The target is a SpoVT-AbrB domain-containing protein from Thermoprotei.

Target sequence: MKAIVKVDGKGRITIPLYIRESIGLEPDSYVEVEVIEGGKELRLRPIAKSDEVLADLTVELHSINDLHKLIDEVVREGADIKLLKCRSLNEERYSCTITIGVIDVELVEILRSTLSKARLPISSINIISRRLRL

Starting minibinder sequence: EEKLIQEYEGEGFRVRIYRLPNGKILALIFVRRPSGRIDIYLFVYPRLDRPMTAAEIHRLVRPFQQ

Computed backbone of the complex, before any changes:
Amino acid sequence: MKAIVKVDGKGRITIPLYIRESIGLEPDSYVEVEVIEGGKELRLRPIAKSDEVLADLTVELHSINDLHKLIDEVVREGADIKLLKCRSLNEERYSCTITIGVIDVELVEILRSTLSKARLPISSINIISRRLRL
Amino acid sequence: EEKLIQEYEGEGFRVRIYRLPNGKILALIFVRRPSGRIDIYLFVYPRLDRPMTAAEIHRLVRPFQQ
């Protein structure tokens, strides 16, 4: 299944409806865009289902062990890890944002409490996937 | 509780691949910048049926070494 589409002056494309339907890409949903094939291709994957809440957790980590601890706590609470990016602030500090999916927004607050108890410094929590007002 | 299943080191980068208890795969990508700092990226895959080849790993990392 293929289509030829135009990239406009702002870098936008329109994915044809029949393609969106075939991969389950709904209006007002989120897609992961991954560069593949040595920087020559993009892979697009639906990142959240319509019944999932997406949240960004921003934390400061001081070691790779903290990163593994963060991952373990998120998985233990039943959240689905979607992606993570960390940028080094210096040799011993990282600013990381982890994107998670949960079936119930209440689980985000439970996770905030769990991470706080685990001494993972959380600078913000942002709910990014909720139904837009339509 | 994550399990390391593959590790690869190349010029200016390291990749560590873990399997979670739920079977999903985490690829942690460590990129050394010219400043000496390390940036970290994580991608999630539903499964990995075989170890990634060196060519696949280099293709995965290349966009982040710019």

Nothing here has been measured: all structures and effects on binding are a model's predictions.

## Design 1: E1V

What happens when E1V puts valine at the binder's N-terminus? The prediction stays about level with the start, which remains the working design. Glu1 only grazes the target's Asp72 and Arg76, while valine rests against Asp72. A small nonpolar group probably gains little from touching an acidic residue.

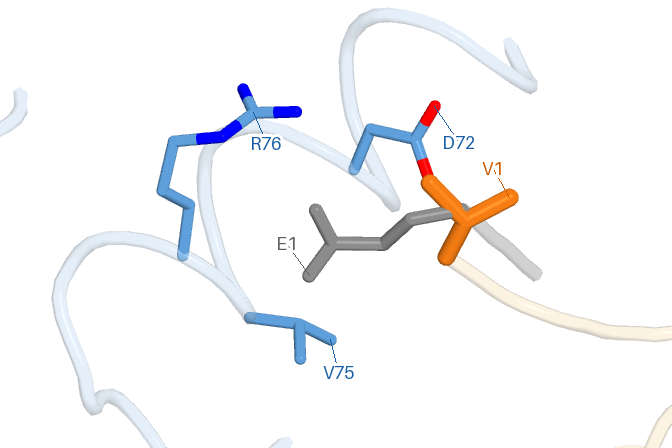
E1V, with the old side chain in gray, the new one in orange, and target residues Asp72, Val75 and Arg76 in blue. These views use one predicted model apiece and draw its polar contacts as dashes; the description keeps to bonds found in a majority of the models.

## Design 2: K24E

How does K24E, a charge reversal in the binder's third strand, fare? It comes out about even and is not kept. Lys24 forms a salt bridge with the target's Asp80, and glutamate replaces that attraction with neighboring negative charges. The bridge therefore seems to contribute little, perhaps because water screens it.

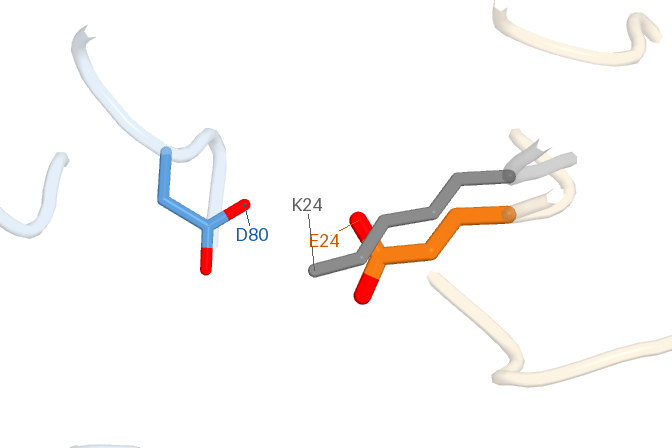
K24E beside the target's Asp80.

## Design 3: Y18Q

Does Y18Q, in the binder's second strand, shift the prediction? Hardly at all, so Tyr18 stays. Tyrosine lies against the target's His68 and hydrogen-bonds to it, whereas glutamine scarcely reaches it. The binder's Glu2 also loses its hydrogen bond to His68, but its Arg16 settles against that histidine and may compensate.

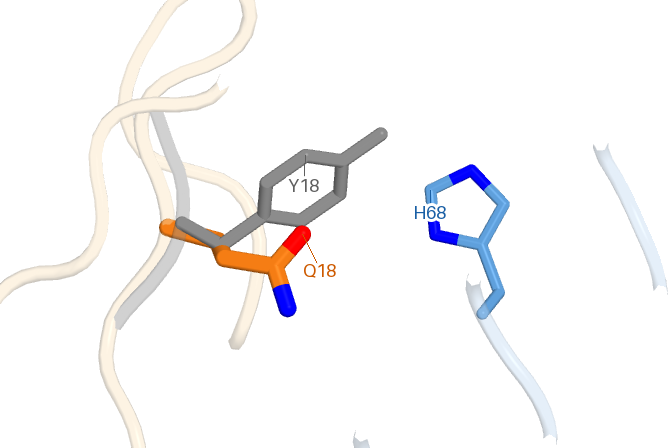
Y18Q with the target's His68.

## Design 4: D39I and Y45A

What follows from combining D39I and Y45A in the binder's fourth strand? The pair comes out behind in the prediction and is dropped. Asp39 hydrogen-bonds to the backbone of the target's Ser88, which an isoleucine side chain cannot do, and Tyr45 brushes the target's Glu34, Arg43 and Arg45. The variant cannot be placed reliably, so its contacts are unknown, and neither substitution can be blamed alone.

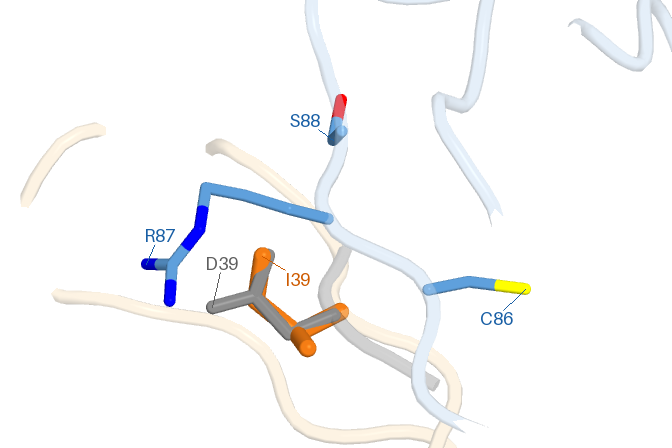
D39I, laid onto the earlier design's pose, with target residues Cys86, Arg87 and Ser88.

## Design 5: L42E

Where does L42E, also in the fourth strand, leave the binder? Far behind in the prediction, and the working design keeps its leucine. Leu42 pairs backbone to backbone with the target's Leu84 and packs against it. With glutamate, no dependable binding pose emerges. This greasy patch is likely a poor home for a charged group that must shed water to enter.

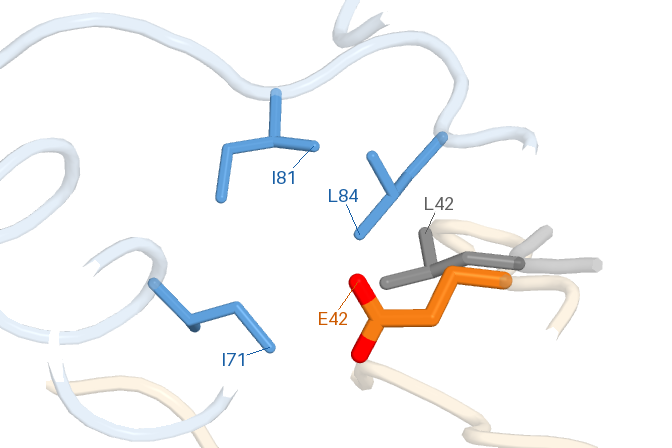
L42E with target residues Ile71, Ile81 and Leu84.

## Design 6: E2K

What does E2K do in the binder's N-terminal loop? It comes out ahead in the prediction and becomes the working design. Glu2 touches and hydrogen-bonds to the target's His68 but sits near the similarly charged Asp72. Lysine keeps the histidine contacts, forms a salt bridge with Asp72 and lies against the target's Ile71. Turning repulsion into attraction, with added packing, plausibly explains the gain.

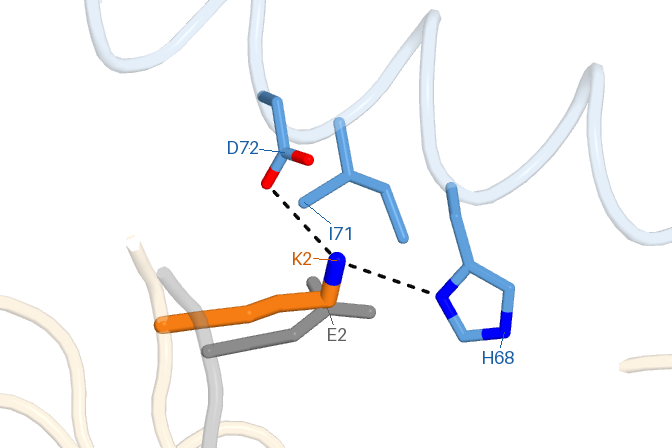
E2K with target residues His68, Ile71 and Asp72.

## Design 7: Y41D and L42W

How do the adjacent fourth-strand substitutions Y41D and L42W fare together? The prediction puts them far behind the working design, and neither is kept. Tyr41 rests on the target's Lys85, and Leu42 on its Ile81 and Leu84, while the variant has no trustworthy pose. Losing the ring at 41, adding bulk at 42, or both could be responsible.

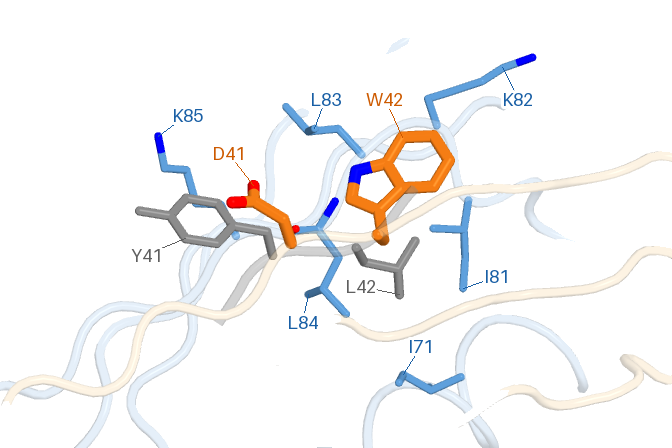
Y41D and L42W with the target's Ile71 and Ile81 through Lys85.

## Design 8: E1M

Does E1M, at the start of the binder chain, make a difference? The result is essentially a tie, and the working design is unchanged. Like glutamate, methionine only skims the target's Asp72, so its flexible nonpolar side chain apparently finds little to hold.

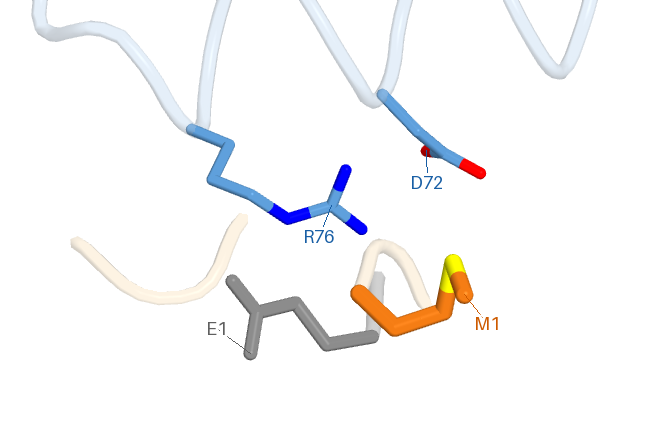
E1M with target residues Asp72 and Arg76.

## Design 9: L42W

What about L42W alone? This design falls far behind in the prediction and is set aside. The binder's Leu42 fits against the target's Ile81 and Leu84, but with tryptophan the complex cannot be modelled with confidence. L42W is thus enough for a large loss without Y41D. Taken with L42E, this suggests that the site needs a side chain both nonpolar and moderate in size.

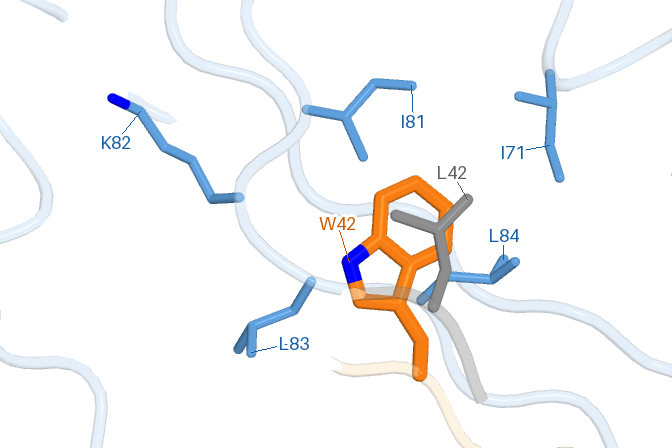
L42W with the target's Ile71 and Ile81 through Leu84.

## Design 10: F64Y

What comes of F64Y, which adds a hydroxyl to a ring in the binder's helix? It moves ahead in the prediction and joins E2K in the working design. Neither phenylalanine nor tyrosine makes lasting contact with the target, and elsewhere the binder's Phe30 loses its contact with the target's Ile64. The contacts do not explain this gain.

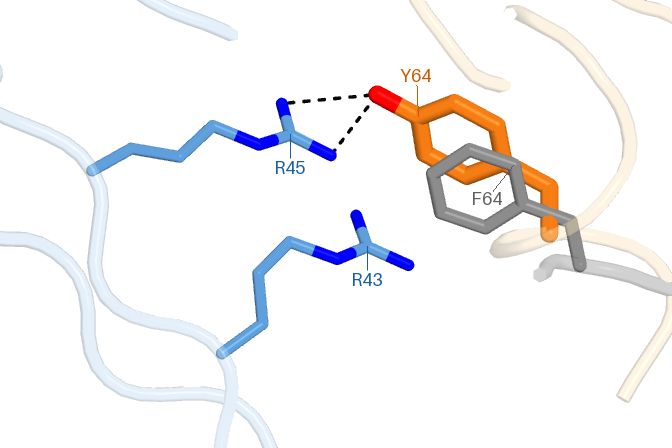
F64Y, with the old binder laid onto the new pose, and target residues Arg43 and Arg45.

## Design 11: E1R

How does the prediction respond when E1R reverses the charge of the binder's first side chain? It holds about steady, and arginine is not adopted. Although opposite in charge to the target's Asp72, arginine makes only glancing contact with it, as glutamate does. A chain end may be too mobile to sustain a salt bridge.

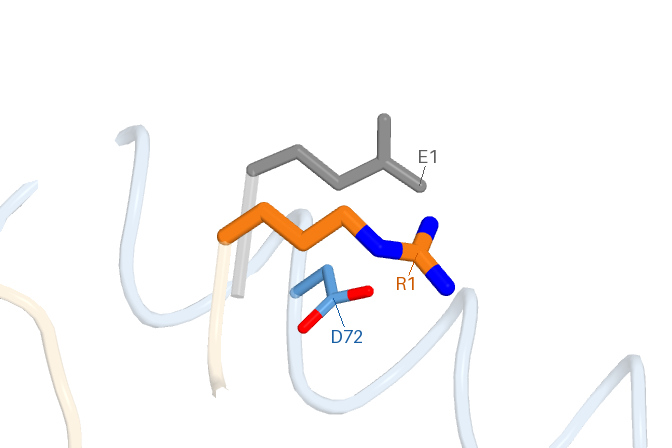
E1R beside the target's Asp72.

## Design 12: Y41Q

What is the effect of Y41Q, which trades a ring for an amide in the fourth strand? The design comes out behind in the prediction, so Tyr41 stays. Both side chains lie against the target's Lys85, but the packing around them shifts. The binder's Leu42 and Arg37 lose contact with the target's Ile81 and Arg87, respectively, while its Val44 picks up Ile81 and Lys82, and its Phe30 regains Ile64. A broad ring may cover lysine's hydrocarbon stem better than glutamine can.

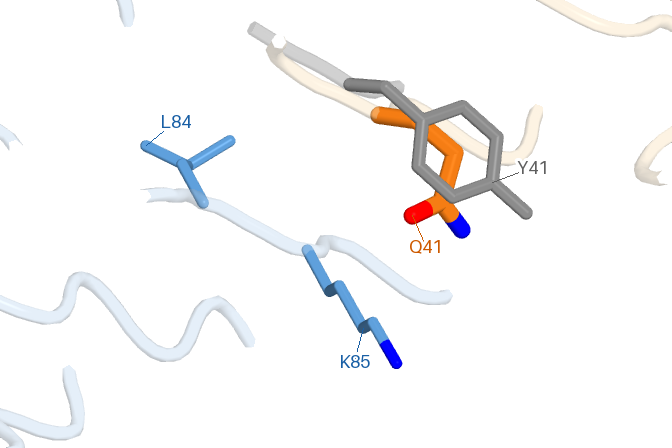
Y41Q with target residues Leu84 and Lys85.

## Design 13: D39V

Where does D39V, a nonpolar substitution in the same strand, land? Behind the working design in the prediction, and it is discarded. Asp39 here only lightly touches the target's Cys86, Arg87 and Ser88, whereas valine packs against its Lys85. Nearby contacts rearrange: the binder's Leu42 moves from the target's Ile81 to Ile71, for instance, and its Arg37 leaves Ser88. Aspartate may better suit the positive surroundings of Lys85 and Arg87, which would also fit the result for D39I with Y45A.

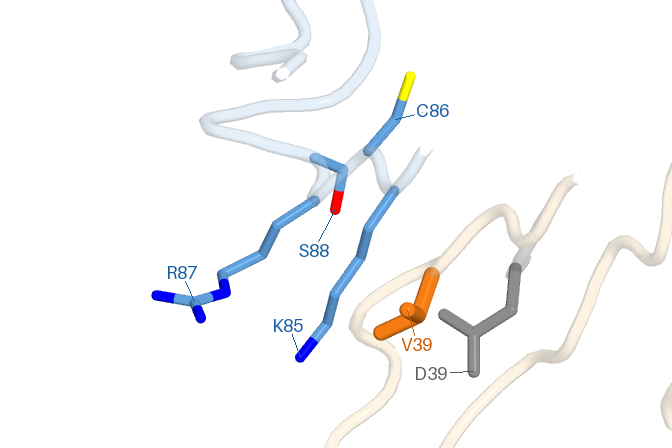
D39V with target residues Lys85 through Ser88.

## Design 14: I38V

Does trimming a carbon from the fourth strand with I38V matter? The two designs come out roughly level, and isoleucine is retained. Either residue pairs its backbone with that of the target's Ser88. A further hydrogen bond to Ser88 disappears, and the binder's Arg37 draws away from the target's Arg87. The preserved backbone pairing may matter more than the exact side chain.

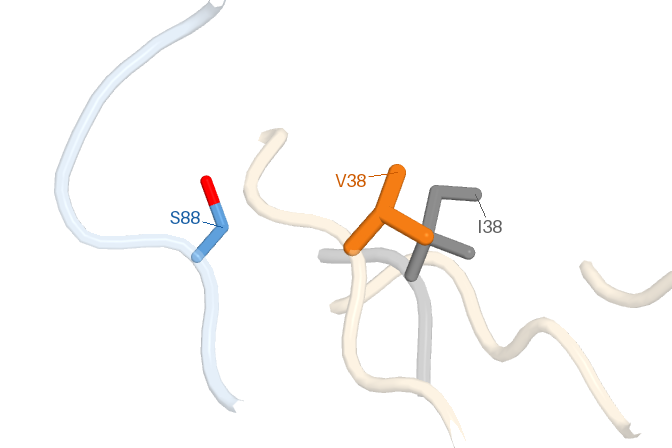
I38V beside the target's Ser88.

## Design 15: E1M and R37Y

What happens when E1M at the N-terminus accompanies R37Y in the fourth strand? The pair comes out ahead in the prediction, and both enter the working design. Position 1 still only grazes the target's Asp72. Arg37 lies against the target's Arg87 and Ser88, bringing positive charges together, while tyrosine rests on Arg87 and Leu89. A neutral ring plausibly suits these neighbors better, although the binder's Arg33 now approaches Arg87. This comparison alone cannot divide the credit between the substitutions.

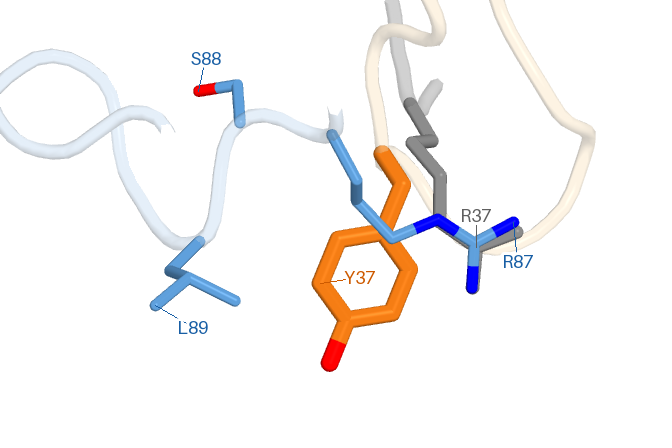
R37Y with target residues Arg87, Ser88 and Leu89.

## Design 16: Y37R

What if Y37R restores arginine while the binder's Met1 stays? The design slips behind in the prediction, so Tyr37 is kept. Tyrosine's packing against the target's Arg87 and Leu89 gives way to faint contact with Arg87 and Ser88, and the binder's Pro63 parts from the target's Val35. Together with the tie for E1M alone, this points to tyrosine as the source of the previous gain.

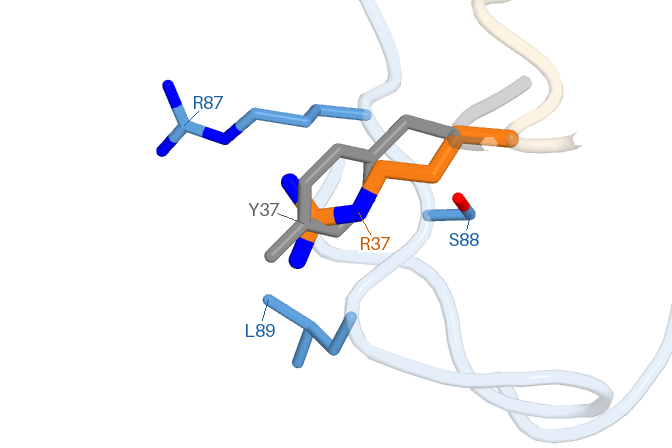
Y37R with target residues Arg87, Ser88 and Leu89.

## Design 17: K2L and Y37W

How do K2L in the N-terminal loop and Y37W in the fourth strand fare? They come out behind in the prediction, and neither is carried forward. Leucine preserves the packing against the target's His68 and Ile71 but gives up lysine's hydrogen bonding to His68 and salt bridge with Asp72. Tryptophan still covers the target's Arg87 and Leu89 and adds Ser88. The lost polar contacts are a plausible cause, though the binder's Tyr18 gains a hydrogen bond to His68, and neither substitution is tested alone.

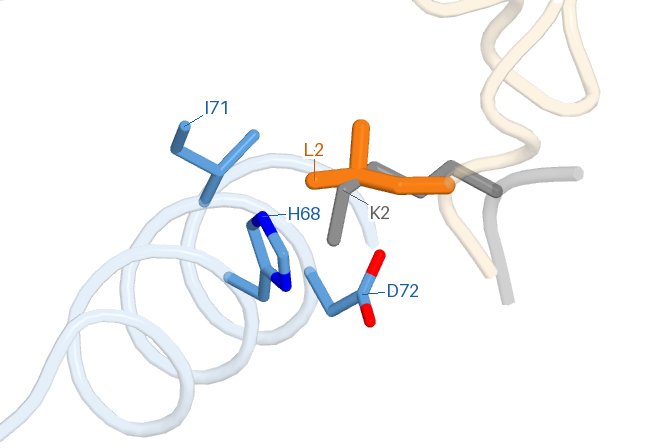
K2L with target residues His68, Ile71 and Asp72.

## What the predictions favor

The best of the series is design 15, which carries E1M, E2K, R37Y and F64Y. It comes out far ahead of the start in the prediction, with a confidently modelled interface.

Its sequence: MKKLIQEYEGEGFRVRIYRLPNGKILALIFVRRPSGYIDIYLFVYPRLDRPMTAAEIHRLVRPYQQ

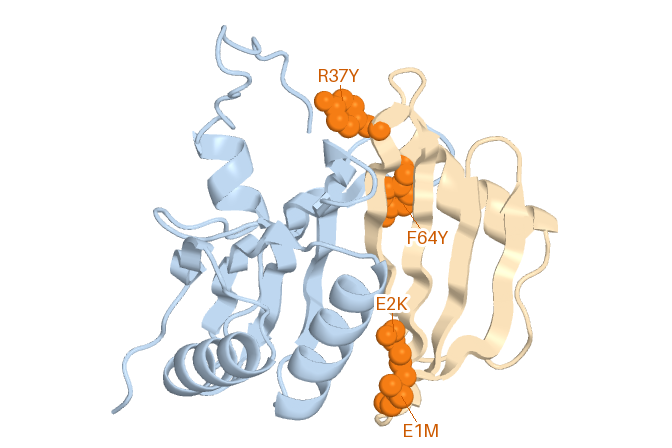
The whole final complex, with the target in pale blue, the binder in pale orange and the side chains that differ from the start as orange spheres.

The predictions favor a binder whose fourth strand pairs with the target strand running from Leu84 to Leu89. Binder residues 38 and 40 supply backbone hydrogen bonds, and Ile40, never varied here, nestles against the target's Leu67, Cys86 and Tyr94. The preferred side chains along this strand are a medium-sized nonpolar leucine at 42 against the target's Ile81 and Leu84, tyrosine at 41 over Lys85, and tyrosine at 37 over Arg87 and Leu89. Aspartate is favored at 39, where it forms a salt bridge with Arg87 in the final model.

Against the target's helix, the predictions favor lysine at binder position 2, reaching His68, Ile71 and Asp72. They also prefer tyrosine to phenylalanine at binder position 64, for reasons the contacts leave open. Binder positions 1, 18, 24 and 38 tolerate the substitutions tried.

The changes to avoid, by these predictions, are above all an acidic or very bulky side chain at 42, and then glutamine in place of the ring at 41, a branched nonpolar residue at 39, and charges at 2 and 37 that match those of the target's Asp72 and Arg87.